User: The target is an acetyltransferase from Cystobacterineae.

Target sequence: MPSDKKPGDWKSRLDELGQRDAENQGKVVVPEQVEWETRLPHESATMGTEILAFDGERRLGHAYLSDRAAGVAWLELLYVIPRARRQGLGAKILRSVESYCSAHGVREIQGEVSINDYTETEEEVEETAAWFEERGFTRRKNGRAHWVISKSIN

Starting minibinder: SEEIKRRLIQSYETQIQVLRKKLFSAALRIIEIEEKLFRNPDGPDRARLERELRDFIAERDGASAALVVVRAALEAAEALP

Folding the sequences together gives this model.
């Protein structure tokens, strides 16, 4: 089916990356023991915390957290490379985010799931929000097909 | 007035979506560049890719810092009578 997506769409760029991964190898198997790295804002030029998942030197996925307020973190991004998807890595990354937050005095994680990404359908937004709910987040509708999600940590 | 409050909230919400798009776009470029460096770490483009990577990291982080500010402003606007 031809793509009707706008040039520069985030999802279109992700599709390009997935195609290039397929061209180089078969599927990427997520190992049971994923290697973790945390990159702190004070140790680099970044303003947020990255939690990275690796198999050797290959990045499999990551999360990016920004500081919203004292004790509150905003989960800006949770990403798994396309060839490693549907192997439970997203849930592992989220658990690492929650463990990091607990260890660092974060009492609440917030985020949003939004149709305004131009590349996501309302069905995809609903599926993502439900995925977070299954993992202990609550959600609040924030206007036009927006969900604000949140979870208390402790 | 309630109309002023509504317009202010709508302005911040628009700003947030623009900034989220910038953050996501930069994050995709970071991933793409890191994959190129992983596949050919000693290639002739290494220095250029490392410079671009730094630039996109700065862009992502700038958008993230702005989101912190705008989200705080939105919360304050929502609290207006």
């Amino acid at each position: 089916m031809p793509s009707d997506k706008k040039p520069g769409d985030w999802k279109s760029r992700l599709d390009e990356l997935g195609q290039r991964d397929a061209e180089n190898q078969g599927k990427v198997v997520v190992p049971e023991q994923v290697e973790w790295e945390t990159r702190l804002p004070h140790e680099s030029a970044t303003m947020g915390t990255e939690i990275l998942a690796f198999d050797g030197e290959r990045r499999l996925g990551h999360a990016y957290l920004s500081d919203r307020a004292a004790g509150v973190a905003w989960l800006e991004l949770l990403y798994v490379i396309p060839r490693a998807r549907r192997q439970g890595l997203g849930a592992k990354i989220l658990r690492s985010v929650e463990s990091y937050c607990s260890a660092h005095g974060v009492r609440e994680i917030q985020g949003e799931v939004s149709i305004n990404d131009y590349t996501e359908t309302e069905e995809e937004v609903e599926e993502t929000a439900a995925w977070f709910e299954e993992r202990g987040f609550t959600r609040r509708k924030n206007g036009r097909a927006h969900w604000v999600i949140s979870k208390s940590i402790n | 007035s309630e109309e002023i409050k509504r317009r202010l909230i709508q302005s911040y919400e628009t700003q947030i979506q623009v900034l989220r798009k910038k953050l996501f776009s930069a994050a995709l470029r970071i991933i793409e560049i890191e994959e190129k460096l992983f596949r050919n770490p000693d290639g002739p483009d290494r220095a250029r890719l490392e410079r671009e990577l730094r630039d996109f990291i700065a862009e992502r982080d700038g958008a993230s810092a702005a989101l912190v500010v705008v989200r705080a402003a939105l919360e304050a606007a929502e609290a207006l009578p």

All structures and binding changes here are computed predictions, not experimental observations.

Would Arg20Gln in the binder be expected to raise or lower binding?

Advisor: Lower it, most likely. Arg20, on the binder's first helix, lies against the target's Glu112 and forms salt bridges with it and Asp117. Glutamine keeps only a hydrogen bond to Glu112, so the loss probably comes from giving up a long, positive side chain beside an acidic patch.

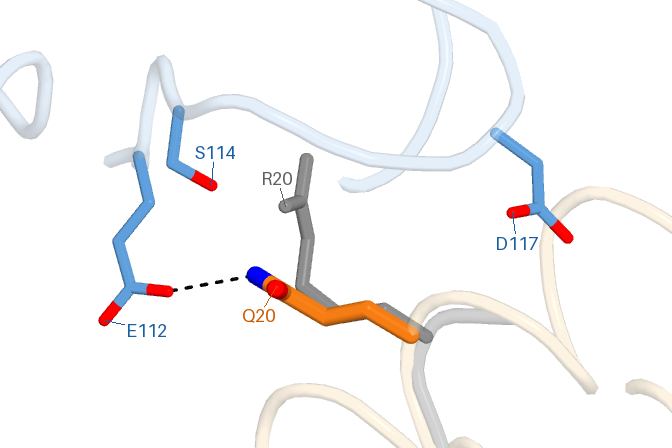
Arg20Gln near the target's Glu112, Ser114 and Asp117, with the old side chain gray, the new one orange and target residues blue. Dashes in these pictures mark polar contacts in a single prediction; the text goes by what most predictions agree on, which may be fewer bonds.

User: Would Lys21Glu/Phe38Ser/Arg60Tyr/Asp61Ser disrupt binding?

Advisor: Yes, severely, according to the prediction. In the baseline, still the starting design, Lys21 touches the target's Tyr118 and Phe38 rests on its Glu57 and Arg58. On the second helix, Arg60 pairs with the target's Glu50, while Asp61 hydrogen-bonds to its Tyr64 and Met47 backbone. This candidate has no reliable placement, and no single substitution can be blamed.

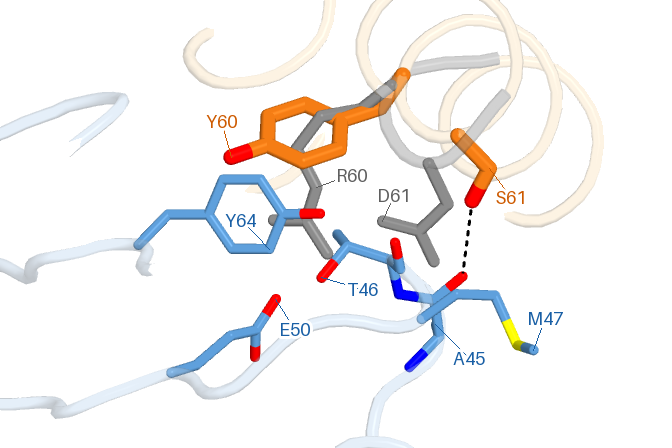
Asp61Ser and Arg60Tyr beside the target's Thr46, Met47, Glu50 and Tyr64.

User: Weaker or stronger: the binder with Gln17Asn/Phe24Lys/Arg39Gln/Asp61Gln?

Advisor: Much weaker, as modelled, with no dependable bound arrangement. Lysine puts a charge where Phe24 meets the target's hydrophobic Trp10 and Leu77. The other substitutions alter residues that bond to the target's Glu112, Asp21 and Tyr64, so several causes are plausible.

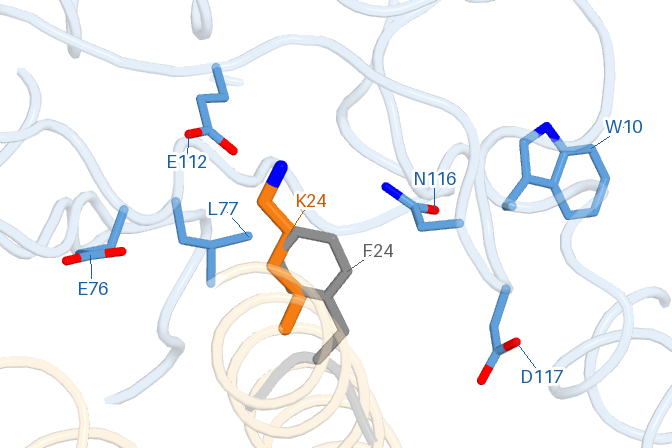
Phe24Lys among the target's Trp10, Glu76, Leu77 and Asp117.

User: Does Arg60Phe alone make the binder less effective?

Advisor: Yes, it is predicted to be far less effective, and its position on the target becomes uncertain. Arg60 lies along the target's Tyr64 and Glu50, forming a salt bridge with the latter. A phenyl ring offers nonpolar surface but cannot pair with a carboxylate, which may be the problem.

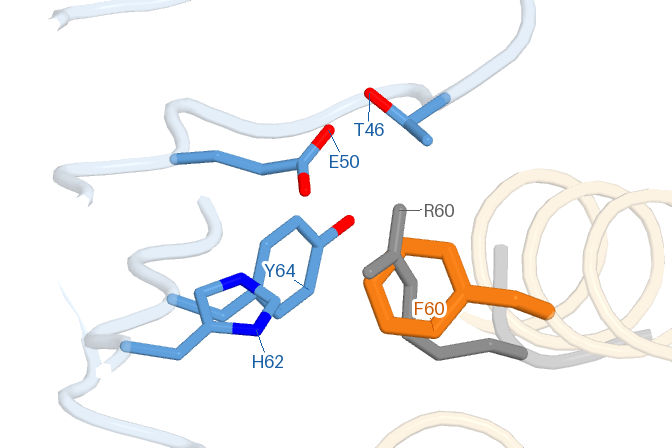
Arg60Phe near the target's Glu50, His62 and Tyr64.

User: I need a binder at least as good as the baseline. Does Phe24Ile clear that bar?

Advisor: Yes, and it is predicted to surpass it by a wide margin. Where phenylalanine meets the target's Trp10 and Leu77, isoleucine sits against its Asn116, and the binder shifts. The binder's Ser25 gains a hydrogen bond to the target's Asp117, and Leu28 settles against Asp117 and Tyr118.

The smaller, branched side chain seems to allow a better overall fit, even though the binder's Arg20 and Glu34 lose salt bridges to the target's Glu112 and Arg39, respectively. This candidate becomes the baseline.

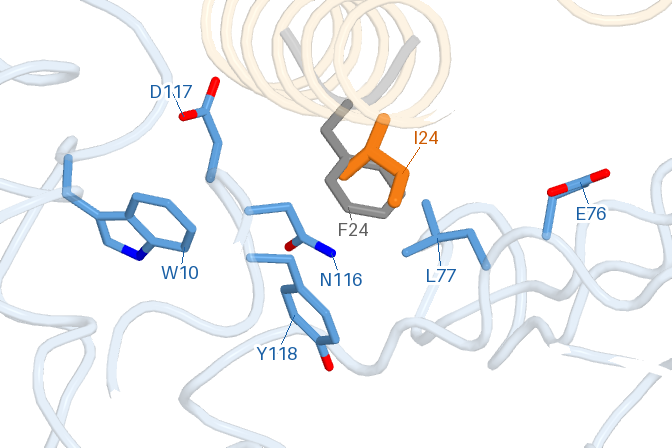
Phe24Ile with the target's Trp10, Leu77, Asn116, Asp117 and Tyr118.

User: Relative to that baseline, would Ile31Lys raise or lower predicted binding?

Advisor: Lower it sharply, most likely. Ile31, on the first helix, nestles against the target's His62 and Tyr79. With lysine, no trustworthy complex emerges, perhaps because it is costly to tuck a charged group between those rings.

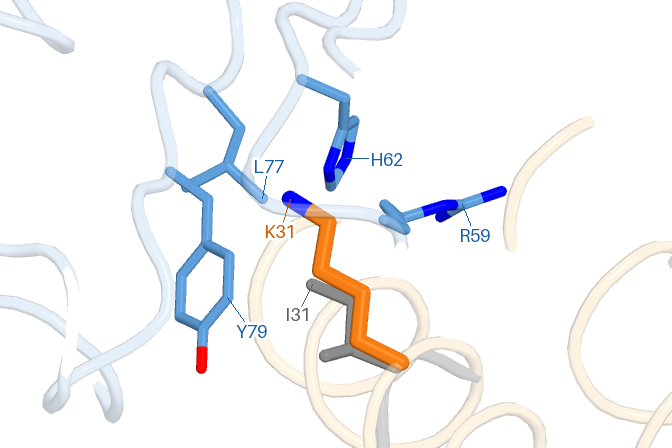
Ile31Lys, laid onto the earlier design's pose, near the target's His62, Leu77 and Tyr79.

User: Would Leu23Lys disrupt binding?

Advisor: Yes, the predicted disruption is severe, leaving no well-defined complex. Leu23 fits against the target's Tyr64 and Glu76. A nearby glutamate might seem to invite lysine, but the result suggests that leucine's nonpolar shape matters more than a possible charge pair.

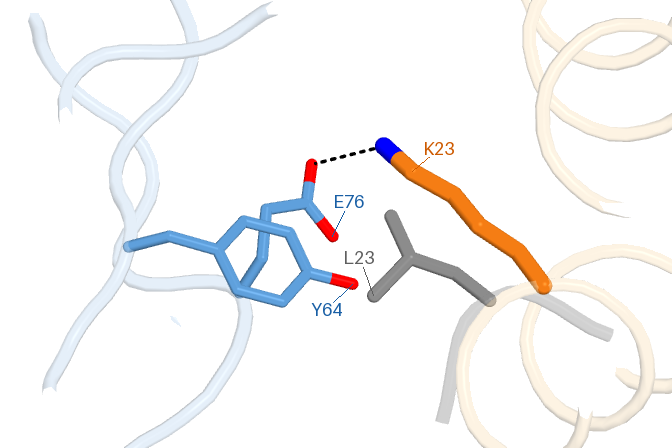
Leu23Lys beside the target's Tyr64 and Glu76.

User: Is the binder weaker or stronger with Arg60Asn?

Advisor: Far weaker in the prediction, and its placement is unresolved. Asparagine is polar but short and neutral, so it cannot reproduce arginine's salt bridge to the target's Glu50 and probably covers less of Tyr64. Taken with the phenylalanine result, this points to a need for reach and positive charge.

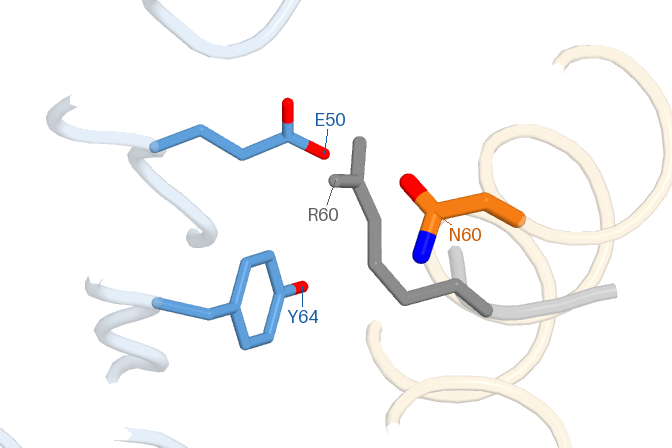
Arg60Asn beside the target's Glu50 and Tyr64.

User: Does Gln17Thr/Lys21Arg/Leu23Tyr/Leu28Val render the binder less effective?

Advisor: Yes, it is expected to be less effective, and it docks differently. Thr17 loses glutamine's contacts with the target's Glu112 and His146, and Arg21 finds no lasting partner. Tyr23 keeps the target's Tyr64, leaves Glu76 and reaches Thr46 and Glu50, hydrogen-bonding to the latter. Val28 keeps the target's Tyr79 but trades Asp117 and Tyr118 for Leu77. The new contacts apparently do not repay the lost ones.

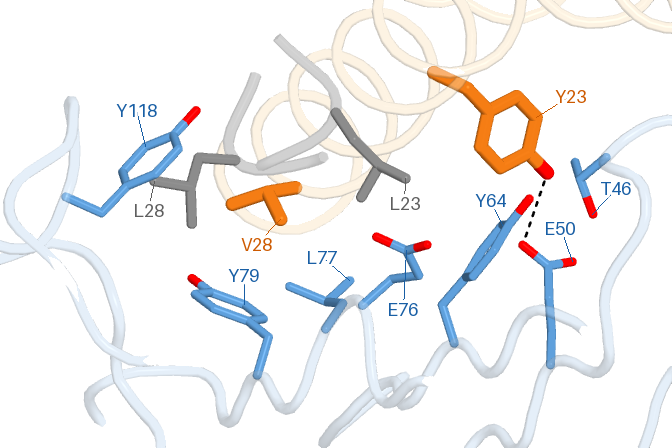
Leu28Val and Leu23Tyr with the target's Glu50, Tyr64, Leu77, Tyr79 and Tyr118.

User: Does Lys21Glu/Ser25His/Leu28Ile/Val68Pro at least match the baseline?

Advisor: No, it is predicted to fall far short. Residue 21 still only grazes the target's Ile115. His25 hydrogen-bonds to the target's Tyr118 instead of Asp117, Ile28 lets go of Asp117, and Pro68 loses valine's contact with the target's Asp67.

The binder shifts, restoring Arg20's salt bridge to the target's Glu112 but breaking the bonds from its own Gln17 and Arg71 to that residue, and from Asp61 to the target's Tyr64. Proline may distort the second helix, though its effect is not isolated.

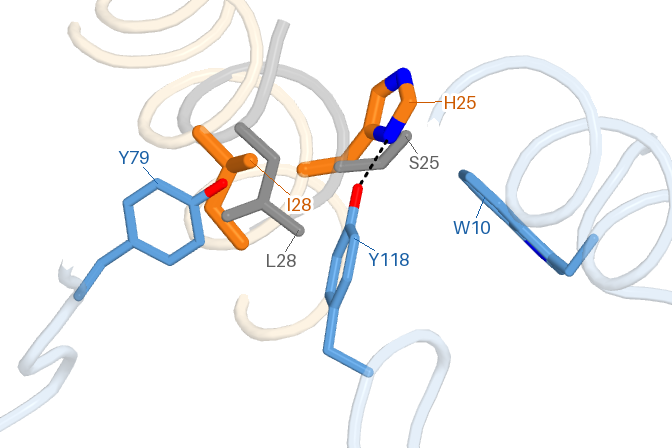
Leu28Ile and Ser25His near the target's Trp10, Tyr79 and Tyr118, with the old binder laid onto the new pose.

User: Which way would Gln17Arg/Leu28Phe/Arg39Gln/Arg60Gly move binding?

Advisor: Far down, most likely, with no convincing docked structure. Glycine removes Arg60's bridge to the target's Glu50, and Gln39 cannot keep the bridge to its Asp21. Arg17 replaces a hydrogen-bond partner of the target's Glu112, and Phe28 may crowd its Tyr79 and Tyr118. Losing Arg60 could be enough, judging by the single substitutions there.

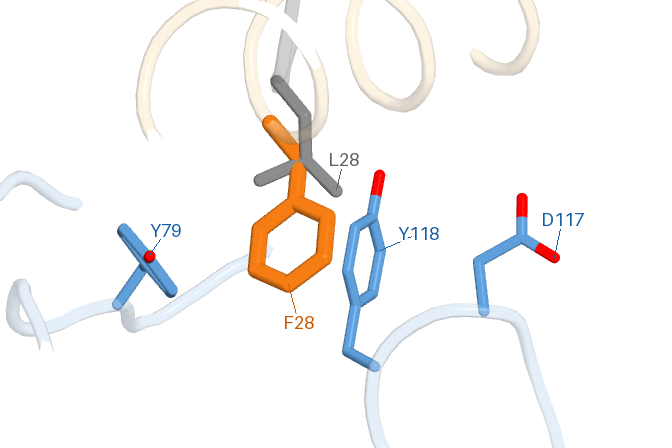
Leu28Phe beside the target's Tyr79, Asp117 and Tyr118.

User: Would Ser25Ala/Arg29Ala/Ile31Val/Ser64Ala disrupt binding?

Advisor: No, it enhances predicted binding. Ala25 gives up the hydrogen bond to the target's Asp117 and only brushes it and Trp10. Ala29 touches that tryptophan, whereas arginine has no steady partner. Val31 keeps the target's Tyr79 but leaves His62, and the binder's Ala64 stays against the target's Tyr64.

As the binder shifts, its Phe56 and Glu59 engage the target's Arg13, and its Glu34 regains the bridge to the target's Arg39. Smaller side chains may let the helices seat better, but the credit belongs to the whole set, which is carried into the new baseline.

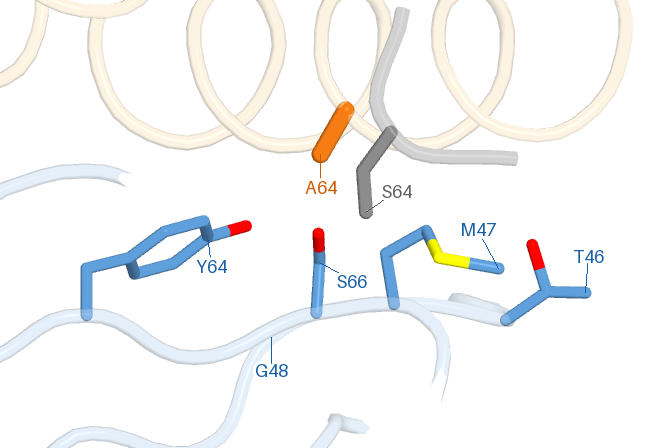
Ser64Ala near the target's Met47, Tyr64 and Ser66.

User: Weaker or stronger with Phe38Tyr?

Advisor: Neither; predicted binding is about the same. Both rings lie against the target's Glu57 and Arg58, and the added hydroxyl finds no evident partner. A contact between the binder's Val68 and the target's Met47 drops out at little apparent cost. The baseline keeps phenylalanine.

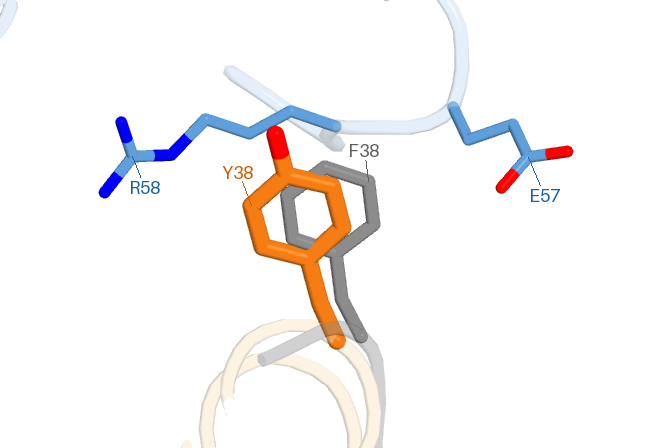
Phe38Tyr against the target's Glu57 and Arg58.

User: Does Phe56Glu make the binder less effective?

Advisor: Yes, less effective, going by the prediction. Phe56, on the second helix, covers the target's Trp10 and Arg13. Glutamate might be expected to pair with that arginine, but it makes no persistent contact, and the binder's Glu59 loses its own bridge to Arg13. The ring's broad surface seems more useful here than another negative charge.

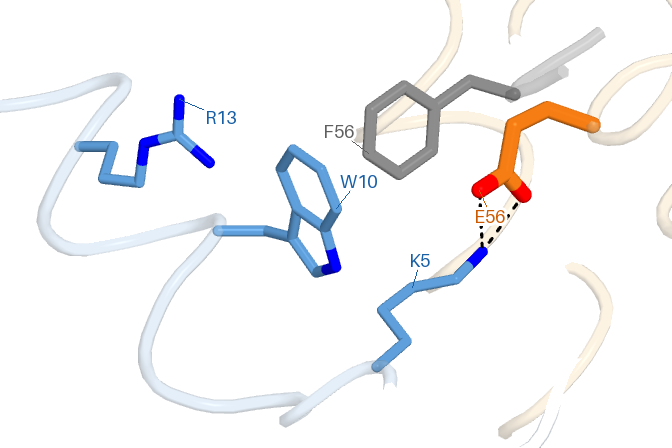
Phe56Glu near the target's Lys5, Trp10 and Arg13.

User: Is Glu35Asp/Arg39Leu/Arg48His/Ala64Gly at least as good as the baseline?

Advisor: No, its computed binding falls well short. Asp35 keeps the salt bridges to the target's Arg58 and Arg83 but sits close to its negative Asp21. Leu39 removes a positive charge from beside those arginines, yet hardly touches the target. His48 loses arginine's contacts with the target's Glu16 and Leu17, and Gly64 leaves its Tyr64 and may loosen the helix. Any relief from repulsion appears to be outweighed.

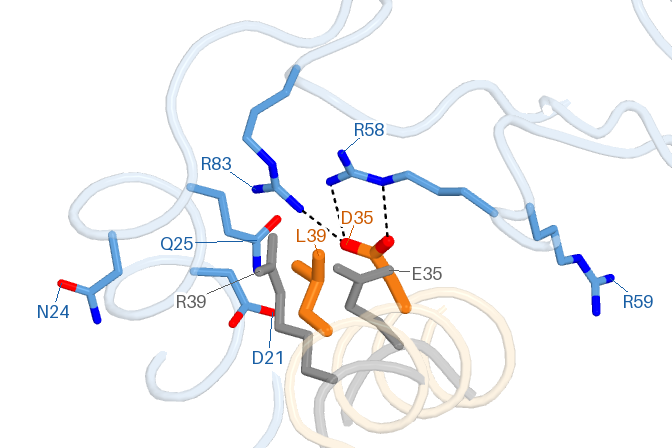
Glu35Asp and Arg39Leu near the target's Asp21, Arg58 and Arg83.

User: Would Glu13Gln/Leu23Arg/Glu32Met/Arg71Tyr be expected to raise or lower binding?

Advisor: Lower it greatly, most likely, and no binding mode is credible. In the baseline, Glu13 merely skims the target's Asn142, and Glu32 rests on its Trp10 and Leu14. Tyr71 cannot keep arginine's salt bridges to the target's Glu76 and Glu112, while Arg23 introduces a charge where lysine fares badly. Those last substitutions are plausible causes, but neither is tested alone.

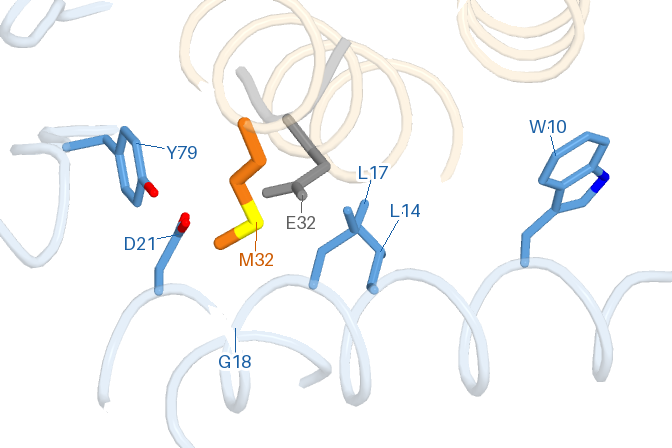
Glu32Met near the target's Trp10, Leu14 and Leu17.

User: Would Leu23Val/Ala25Gly/Leu28Met/Arg60Leu disrupt binding?

Advisor: Yes, strongly, as modelled. Gly25 and Met28 keep their predecessors' partners, but Val23 loses the target's Tyr64 and scarcely reaches Glu76. Leu60 holds neither the target's Glu50 nor Tyr64, and the binder's Asp61 loses its hydrogen bond to that tyrosine. The weakened grip around Tyr64 is a likely explanation.

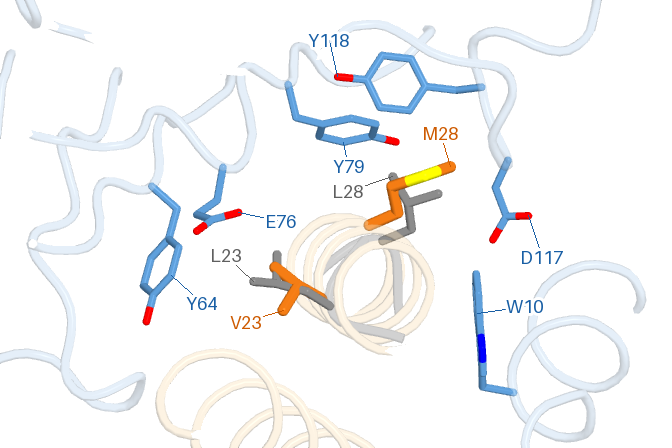
Leu28Met and Leu23Val with the target's Tyr64, Glu76, Tyr79 and Tyr118.

User: Weaker or stronger: the binder with Ile24Tyr?

Advisor: Much weaker, by the prediction. Tyrosine keeps the target's Asn116, adds Leu77 and hydrogen-bonds to the Glu76 backbone. However, the binder shifts, and its Gln17, Leu28 and Phe56 lose contact with the target's His146, Asp117 and Arg13, respectively. As with the original phenylalanine, a large ring seems to gain local contacts at the expense of the overall fit.

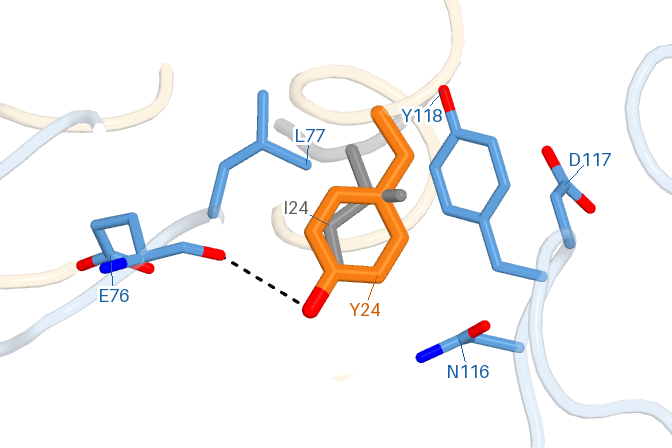
Ile24Tyr among the target's Glu76, Leu77, Asn116 and Asp117.

User: Which design comes out best, and what does this target want from a binder?

Advisor: The best carries Phe24Ile/Ser25Ala/Arg29Ala/Ile31Val/Ser64Ala. It is predicted to bind far better than the starting design, with a confidently modelled interface.

Its sequence: SEEIKRRLIQSYETQIQVLRKKLIAAALAIVEIEEKLFRNPDGPDRARLERELRDFIAERDGAAAALVVVRAALEAAEALP

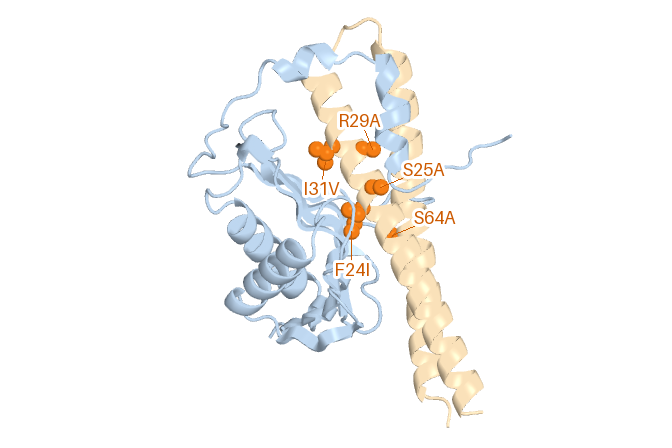
The final complex, with the target pale blue, the binder pale orange and side chains that differ from the start shown as orange spheres.

On the binder's first helix, the predictions favor aliphatic side chains: Leu23 against the target's Tyr64 and Glu76, Ile24 against its Asn116, and Leu28 and Val31 against its Tyr79. Alanines at binder positions 25, 29 and 64 are favored together with Val31, as a set. Aromatic rings suit position 56, over the target's Trp10 and Arg13, and position 38, where phenylalanine and tyrosine do about equally well.

Around these, the predictions favor long polar side chains. The clearest is Arg60, which reaches the target's Glu50 and Tyr64; every candidate replacing it fares far worse. Arg20 beside the target's Glu112 is preferred to glutamine in the starting design. The binder's Gln17, Arg48, Asp61 and Arg71, and its glutamates facing target arginines, also make polar contacts, though their individual worth is untested.

The predictions argue against lysine at binder positions 23 and 31, a large ring at 24 and glutamate at 56. They also discourage judging a substitution only by the contacts it adds, since what matters appears to be how both helices sit on the target.